The binder covers a broad surface of bacterial adenylate kinase, taking in a hydrophobic patch, a glycine-rich loop and several arginines.

Target sequence: MIIVLFGAPGVGKGTQAAILAEKLNIAHLSTGDAFRAAIKNATPVGVLAKSYVDAGALVPDDVVARIVEETMEAPSFANGCILDGFPRTRAQADALQQLLAAKGLAVTCVVNLNVDDETIIHRLLARGREDDKEDIIRYRLDVYNKETAPLLEFYDGAGLLTSVDGLGTVEDVNERILAAIAVRQ

Starting three-helix minibinder: SEYDKPLEFFDSAMKIITDRFDYIKKNNASKEEKEFLYQFALQIYMFAEEMEGDEPNEEAEKGKSEDEKEYLKSLRNTIYQLLLIMRDLEQ

Modelled complex:
């Protein structure tokens, strides 16, 4: 079971992914945690990513995909996983399809946590982080929406996408996600 | 220290960002040079944000030191200020 979870910054995607992983007895693949571990442990892919940054170059999408692949090699991923923060570009989605196919696997389900931008902005501003100014939050959402729209369209065209209302308590949202996954079984 | 490998990654990136930003402020940099710095800085901002985590969840926060989170927060604030200045220079 390979689930991709989408959600704008501040929607609570990481919280939902952790709860789903526990309930479904699959691993939670947080891209942030995978990236930190690759850098911290100086894995071959972490060293490669660092070499791009040290040269003042963007880390390519295929390098990000290899960090995800490296993480998935761990035995804890044997039952499947929820991908949180990957893919974020069409090139990453293509790379994910290829690495799963090499293992005889495919994305099972894609869930999009849908929350309107103004609710996200209000939520992020209310938590009181001094560096969360409205301008940058709006810019982050604009970038996220523009990057994500092709991915949502791609997965919807493949018959894999379910959008879920992301408003409510953690438990309410979690139950909606579980119901959406169950309908596709 | 040994716990600073992710911070060393970001320190290296920040040196490049600040050096290039200073160059752009003092020189007639091309539009392509400005855009590349903007995209590079934004990517580093997003990596830091992903590593920090943006939701309060005690299970998801296990294993992250408060020093690392404070460093990443400070780094993101610096990059955000640079991104704002770069946007204003484009005007």
């Amino acid at each position: 079971m390979i689930i991709v979870l989408f959600g704008a910054p501040g929607v609570g995607k990481g919280t939902q992914a952790a709860i789903l992983a526990e309930k479904l007895n699959i691993a939670h693949l947080s891209t942030g945690d995978a990236f930190r571990a690759a850098i911290k442990n100086a894995t071959p892919v972490g060293v490669l990513a660092k070499s791009y940054v040290d040269a003042g170059a963007l880390v390519p999408d295929d390098v990000v995909a290899r960090i995800v692949e490296e993480t998935m090699e761990a035995p804890s991923f044997a039952n499947g996983c929820i991908l949180d923060g990957f893919p974020r570009t069409r090139a990453q989605a293509d790379a994910l399809q290829q690495l799963l196919a090499a293992k005889g696997l495919a994305v099972t389900c894609v869930v999009n946590l849908n929350v309107d931008d103004e609710t996200i902005i209000h939520r992020l501003l209310a938590r009181g982080r001094e560096d969360d100014k409205e301008d940058i939050i709006r810019y982050r959402l604009d970038v996220y929406n523009k990057e994500t729209a092709p991915l949502l369209e791609f997965y919807d065209g493949a018959g894999l996408l379910t959008s879920v209302d992301g408003l409510g308590t953690v438990e309410d949202v979690n139950e909606r996600i579980l119901a959406a996954i169950a309908v596709r079984q | 220290s040994e716990y600073d490998k992710p911070l060393e990654f970001f320190d290296s990136a920040m040196k490049i960002i600040t050096d290039r930003f200073d160059y752009i402020k003092k020189n007639n940099a091309s539009k392509e040079e400005k855009e590349f710095l903007y995209q590079f800085a934004l990517q580093i901002y997003m990596f830091a944000e992903e590593m920090e985590g943006d939701e309060p969840n005690e299970e998801a926060e296990k294993g992250k030191s408060e020093d690392e989170k404070e460093y990443l927060k400070s780094l993101r604030n610096t990059i955000y200020q640079l991104l704002l200045i770069m946007r204003d220079l484009e005007q």

All structures here are computed, and their effects on binding are predicted rather than measured. Each variant mutates the baseline, the best binder so far.

## Variant 1

Q: What happens with tryptophan in place of both Phe9 and Gln43, aspartate in place of Glu49 and glutamate in place of Met51?

A: It ranks far worse and is dropped. The binder shifts, and position 9 keeps target Val53 but loses Phe35, Ile39 and Lys50. The hydrogen bond to target Val59 and salt bridge to Arg140 vanish, while Glu51 nears the like-charged target Asp84. Any of these could contribute.

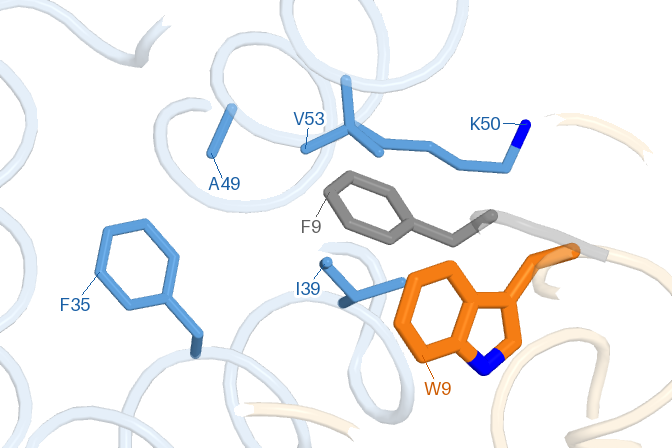
Tryptophan (orange) in place of Phe9 (gray), with target Phe35, Ile39 and Val53 (blue). Throughout, dashed lines are the polar contacts of just the one model drawn; the text counts only contacts that most of the models share.

## Variant 2

Q: How about lysine in place of Ser12 and proline in place of Met51?

A: The pair ranks better and becomes the baseline. Position 12 loses its hydrogen bond to target Asp54. In a shifted pose, position 51 leaves target Phe35 and Arg36 for His28 and Ser30, and the binder's backbone forms new hydrogen bonds to Arg36. Proline may stiffen the loop, but neither mutation is tested alone.

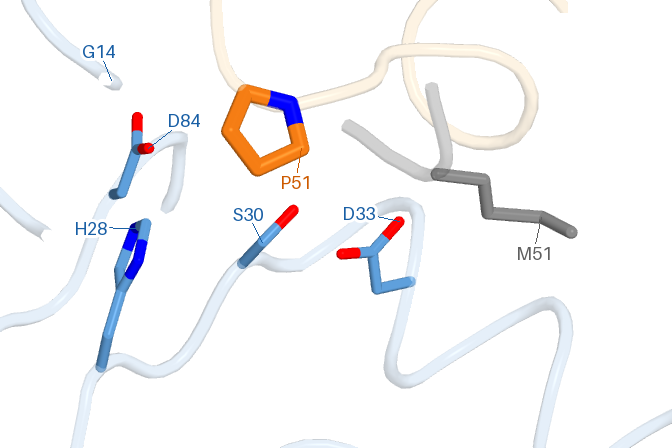
Proline in place of Met51, old binder overlaid on the new pose, with target His28 and Ser30.

## Variant 3

Q: What follows from valine in place of Pro6, arginine in place of Gln39 and tyrosine in place of both Phe36 and Met46?

A: The modelled interaction gets stronger, and all are carried forward. Val6 adds contact with target Arg36, Tyr36 hydrogen-bonds to target Leu58's backbone, and Arg39 pairs with target Glu147. Tyr46 keeps target Arg88 but loses Val64. Adding polar bonds around existing packing plausibly helps.

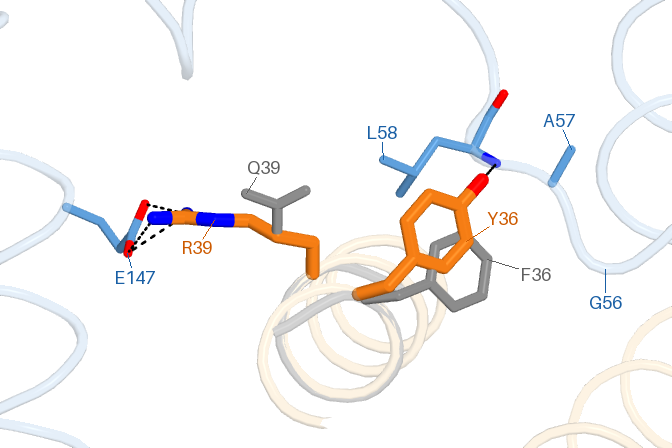
Tyrosine in place of Phe36 and arginine in place of Gln39, with target Leu58 and Glu147.

## Variant 4

Q: What about phenylalanine in place of both Leu42 and Tyr80, glutamate in place of Tyr46 and tryptophan in place of Leu83?

A: The ranking hardly moves, so the baseline stays. Glu46 forms a salt bridge with target Arg88, and Trp83 reaches target Arg140 and Val143. Lost contacts with target Glu147 may offset these gains.

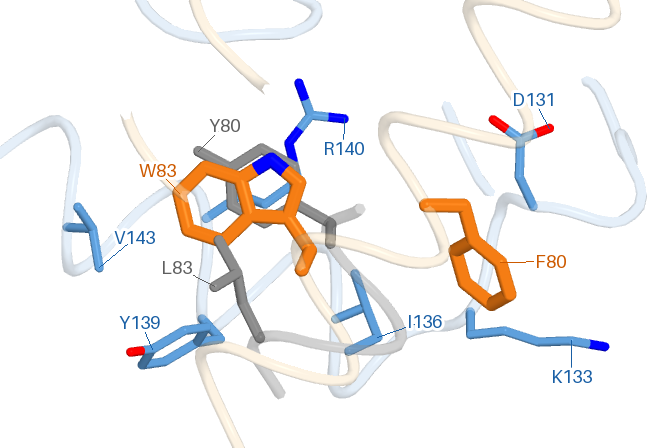
Phenylalanine in place of Tyr80 and tryptophan in place of Leu83, overlaid, with target Ile136, Tyr139 and Val143.

## Variant 5

Q: How do arginine in place of Ala48, alanine in place of Gly53, valine in place of Leu72 and phenylalanine in place of Leu84 fare?

A: They are disfavored by the calculation and discarded. The shorter Val72 loses target Arg36, and Phe84 keeps target Ile136 but loses Asp135 and Tyr139. As the binder repositions, reduced packing may outweigh its new polar contacts.

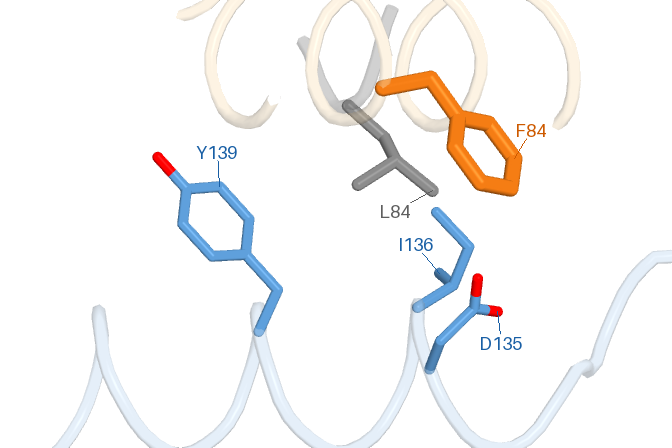
Phenylalanine in place of Leu84, with target Asp135, Ile136 and Tyr139.

## Variant 6

Q: What comes of tyrosine in place of Lys73 and tryptophan in place of Leu83?

A: Predicted binding is similar, and neither is kept. Tyr73 removes a like-charge pairing with target Arg129, and Trp83 spreads along the target helix from Ile136 to Val143. However, binder Leu72 and Tyr80 lose packing, perhaps cancelling the benefit.

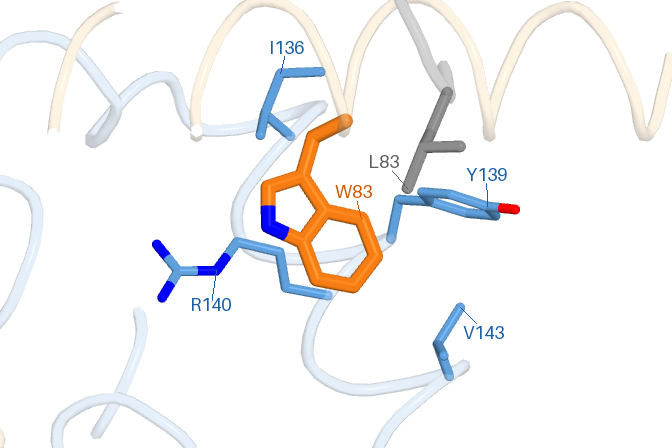
Tryptophan in place of Leu83, overlaid, with target Ile136, Tyr139, Arg140 and Val143.

## Variant 7

Q: What results from arginine in place of both Lys5 and Leu84, leucine in place of Ala13 and methionine in place of Arg20?

A: This set underperforms in silico and is dropped. Arg5 bonds to target Lys40's backbone and Arg84 pairs with target Asp135, but Met20 loses the hydrogen bond to target Gly56. Leu13 meets target Val53 while binder Phe40 and Ile44 leave it, suggesting crowding.

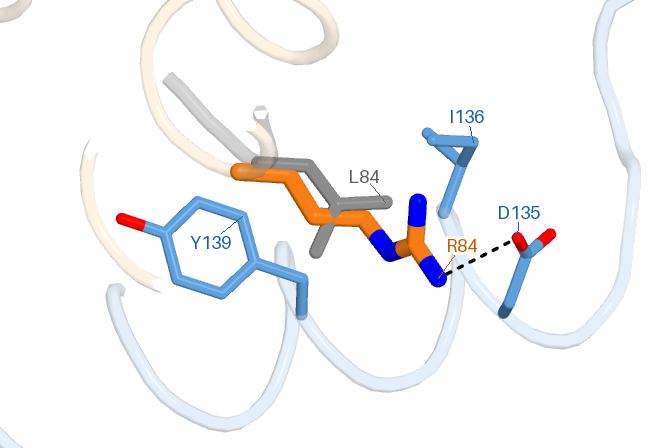
Arginine in place of Leu84, with target Asp135, Ile136 and Tyr139.

## Variant 8

Q: What do proline in place of Arg39 and leucine in place of Pro51 do?

A: They are predicted to weaken binding greatly, so the baseline stands. Position 39 loses target Leu58 and Glu147, and Leu51 moves to target Phe35 and Arg36 in an altered pose. Lacking a backbone NH, proline may distort the second helix.

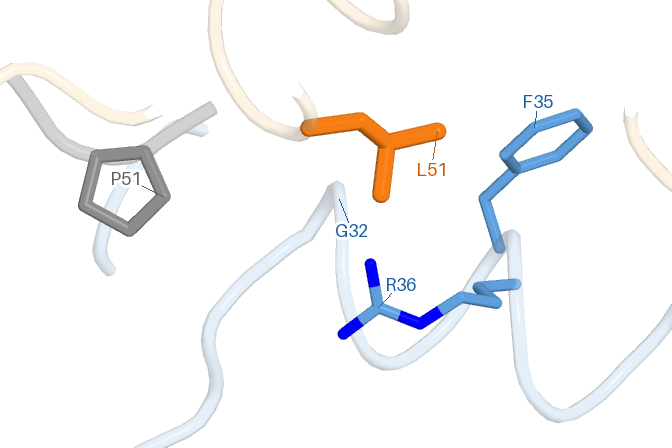
Leucine in place of Pro51, overlaid, with target Phe35 and Arg36.

## Variant 9

Q: How about histidine in place of Phe47 and lysine in place of Asn77?

A: The calculation has no clear preference, and the baseline stays. The more polar His47 retains target Phe35 and the backbone bond to Arg36, but loses Val59 and Val64 at no evident cost. Lys77 finds no lasting partner.

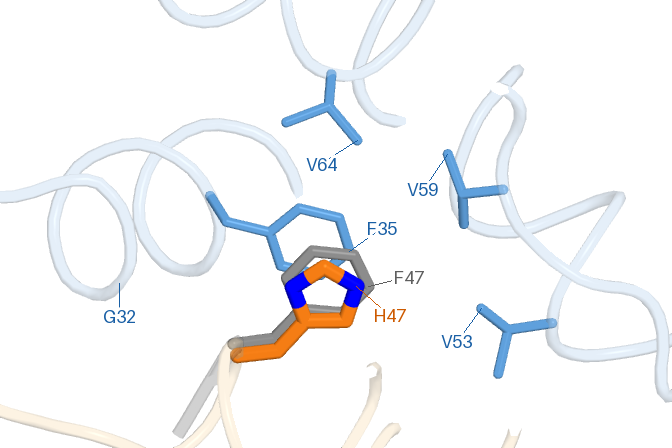
Histidine in place of Phe47, with target Phe35, Val59 and Val64.

## Variant 10

Q: What happens with isoleucine in place of Phe10, tryptophan in place of Tyr45 and phenylalanine in place of both Tyr36 and Leu84?

A: It ranks about level and is not adopted. Ile10 loses target Arg36 and Phe84 only grazes target Ile136, while Trp45 may compensate against target Arg140 and Val143. Phe36 lacks the hydroxyl that bonds to target Leu58, suggesting that bond is dispensable.

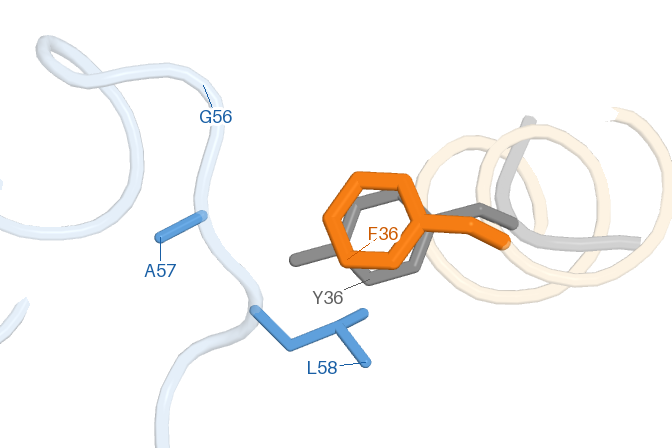
Phenylalanine in place of Tyr36, with target Ala57 and Leu58.

## Variant 11

Q: What follows from leucine in place of Phe40, lysine in place of Glu50 and aspartate in place of both Tyr46 and Glu52?

A: Modelled binding changes little, leaving the baseline in place. The pose moves, Leu40 loses target Val53 and Ala57, and the shorter Asp52 leaves the glycine-rich loop. Salt bridges from Asp46 to target Arg88 and Lys50 to target Asp33 may compensate.

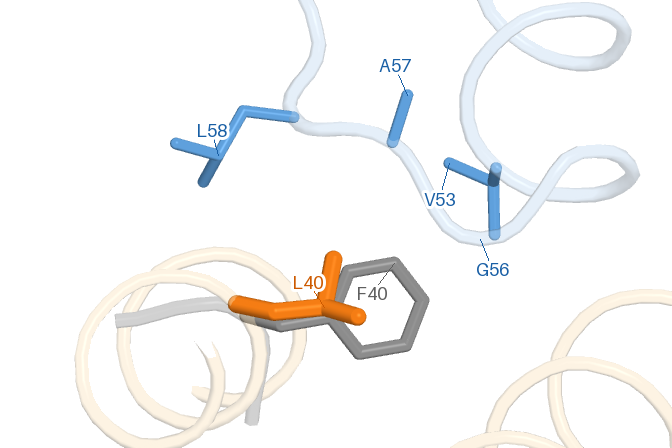
Leucine in place of Phe40, with target Val53, Gly56 and Leu58.

## Variant 12

Q: How do tyrosine in place of Phe40, tryptophan in place of Tyr46, methionine in place of Glu49 and phenylalanine in place of Leu84 compare?

A: They roughly tie in silico and are not kept. Tyr40 hydrogen-bonds to target Val53's backbone, and Trp46 reaches target Thr89 and Glu147. In an apparent trade, Met49 forfeits the salt bridge to target Arg88 and Phe84 loses packing.

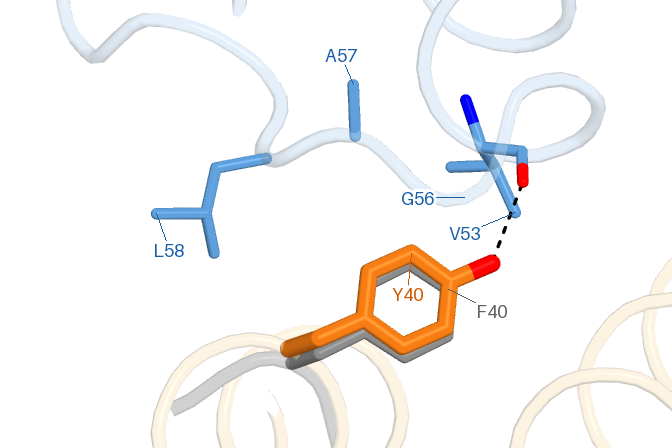
Tyrosine in place of Phe40, with target Val53, Gly56 and Ala57.

## Variant 13

Q: What about glutamine in place of Arg20 and phenylalanine in place of Pro51?

A: The ranking is much the same, and the baseline remains. Gln20 loses target Gly56, while Phe51 rests on target Gly32, Phe35 and Arg36 in a shifted pose. Since Leu51 sits similarly, this hints that Pro39 is the main problem in variant 8.

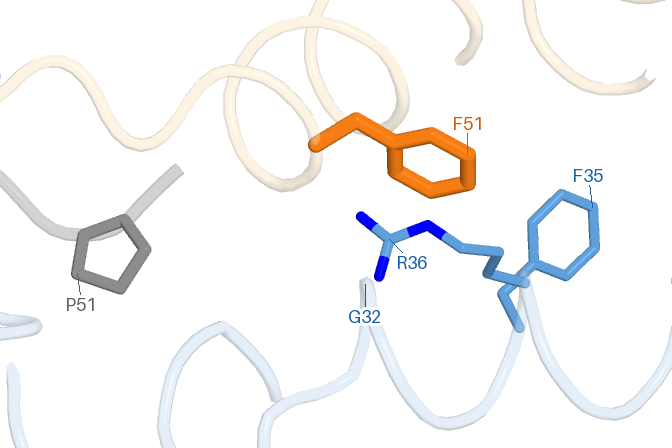
Phenylalanine in place of Pro51, overlaid, with target Gly32, Phe35 and Arg36.

## Variant 14

Q: What comes of isoleucine in place of Leu42, glutamate in place of Gln43, lysine in place of Glu49 and serine in place of Tyr80?

A: Expected binding is about equal, so nothing is carried forward. Ile42 and Glu43, similar in size to their predecessors, preserve their contacts. Lys49 loses the pairing with target Arg88, and Ser80 loses target Tyr139, Arg140 and Val143. The contacts do not explain this tolerance.

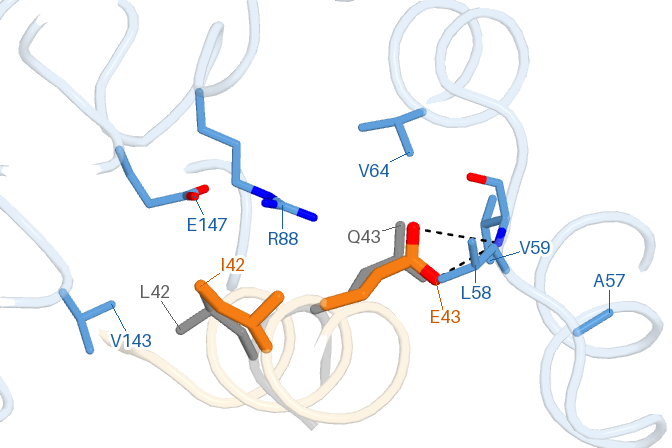
Glutamate in place of Gln43 and isoleucine in place of Leu42, with target Leu58, Val59 and Val143.

## Variant 15

Q: What results from histidine in place of Tyr36, methionine in place of Tyr46, asparagine in place of Glu52 and alanine in place of Glu90?

A: The modelled interaction holds steady, and the baseline stays. His36 only brushes target Leu58, Met46 keeps target Arg88, and Ala90 lies off the interface. Asn52 bonds to target Thr15 but loses Gly10 and Gly12; binder Glu55 picks up Gly12, perhaps compensating.

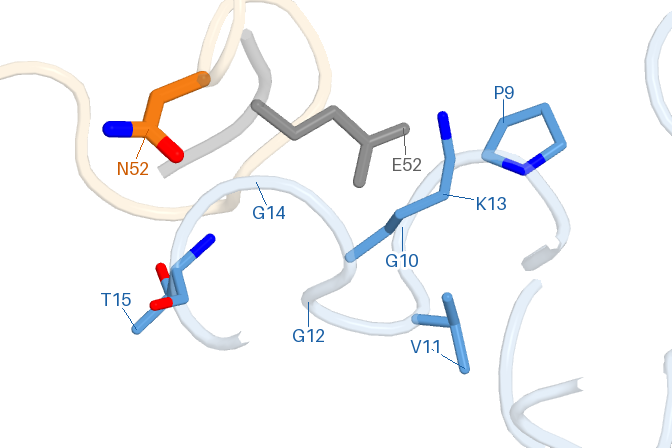
Asparagine in place of Glu52, with target Gly10, Gly12 and Thr15.

## What the target wants

Variant 3, which includes the mutations of variant 2, is the best overall. It ranks far better than the start, with a confidently predicted interface.

Final sequence: SEYDKVLEFFDKAMKIITDRFDYIKKNNASKEEKEYLYRFALQIYYFAEEPEGDEPNEEAEKGKSEDEKEYLKSLRNTIYQLLLIMRDLEQ

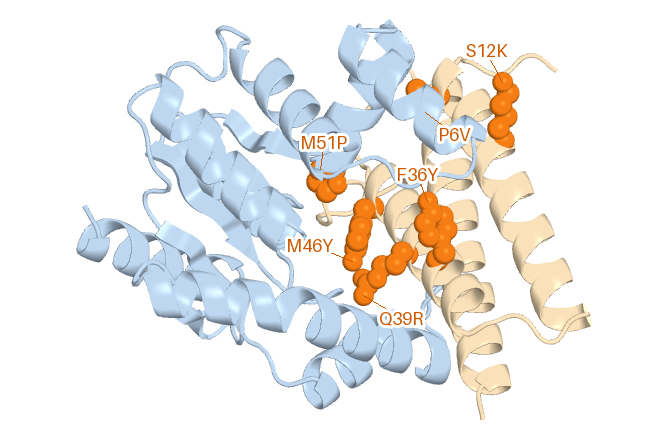
The final complex, target pale blue and binder pale orange, with mutated side chains as orange spheres.

The predictions favor a largely hydrophobic face, with binder Phe9, Phe40, Ile44 and Phe47 covering target Phe35, Val53, Leu58 and Val59. Polar side chains border it: binder Arg20 and Gln43 bond to the target backbone, and Arg39 pairs with target Glu147. On the third helix, Tyr80, Leu83 and Leu84 gather around target Tyr139.

The favored mutations come as groups, Lys12 with the loop residue Pro51, then Val6, Tyr36, Arg39 and Tyr46, so none earns sole credit. Binder position 46, beside target Arg88, accepts aromatic, acidic or methionine side chains.

The disfavored combinations suggest avoiding proline within the second helix, tryptophan at binder positions 9 and 43, and extra bulk at 13. Added salt bridges or larger rings bring no predicted gain in variants that give up contacts elsewhere.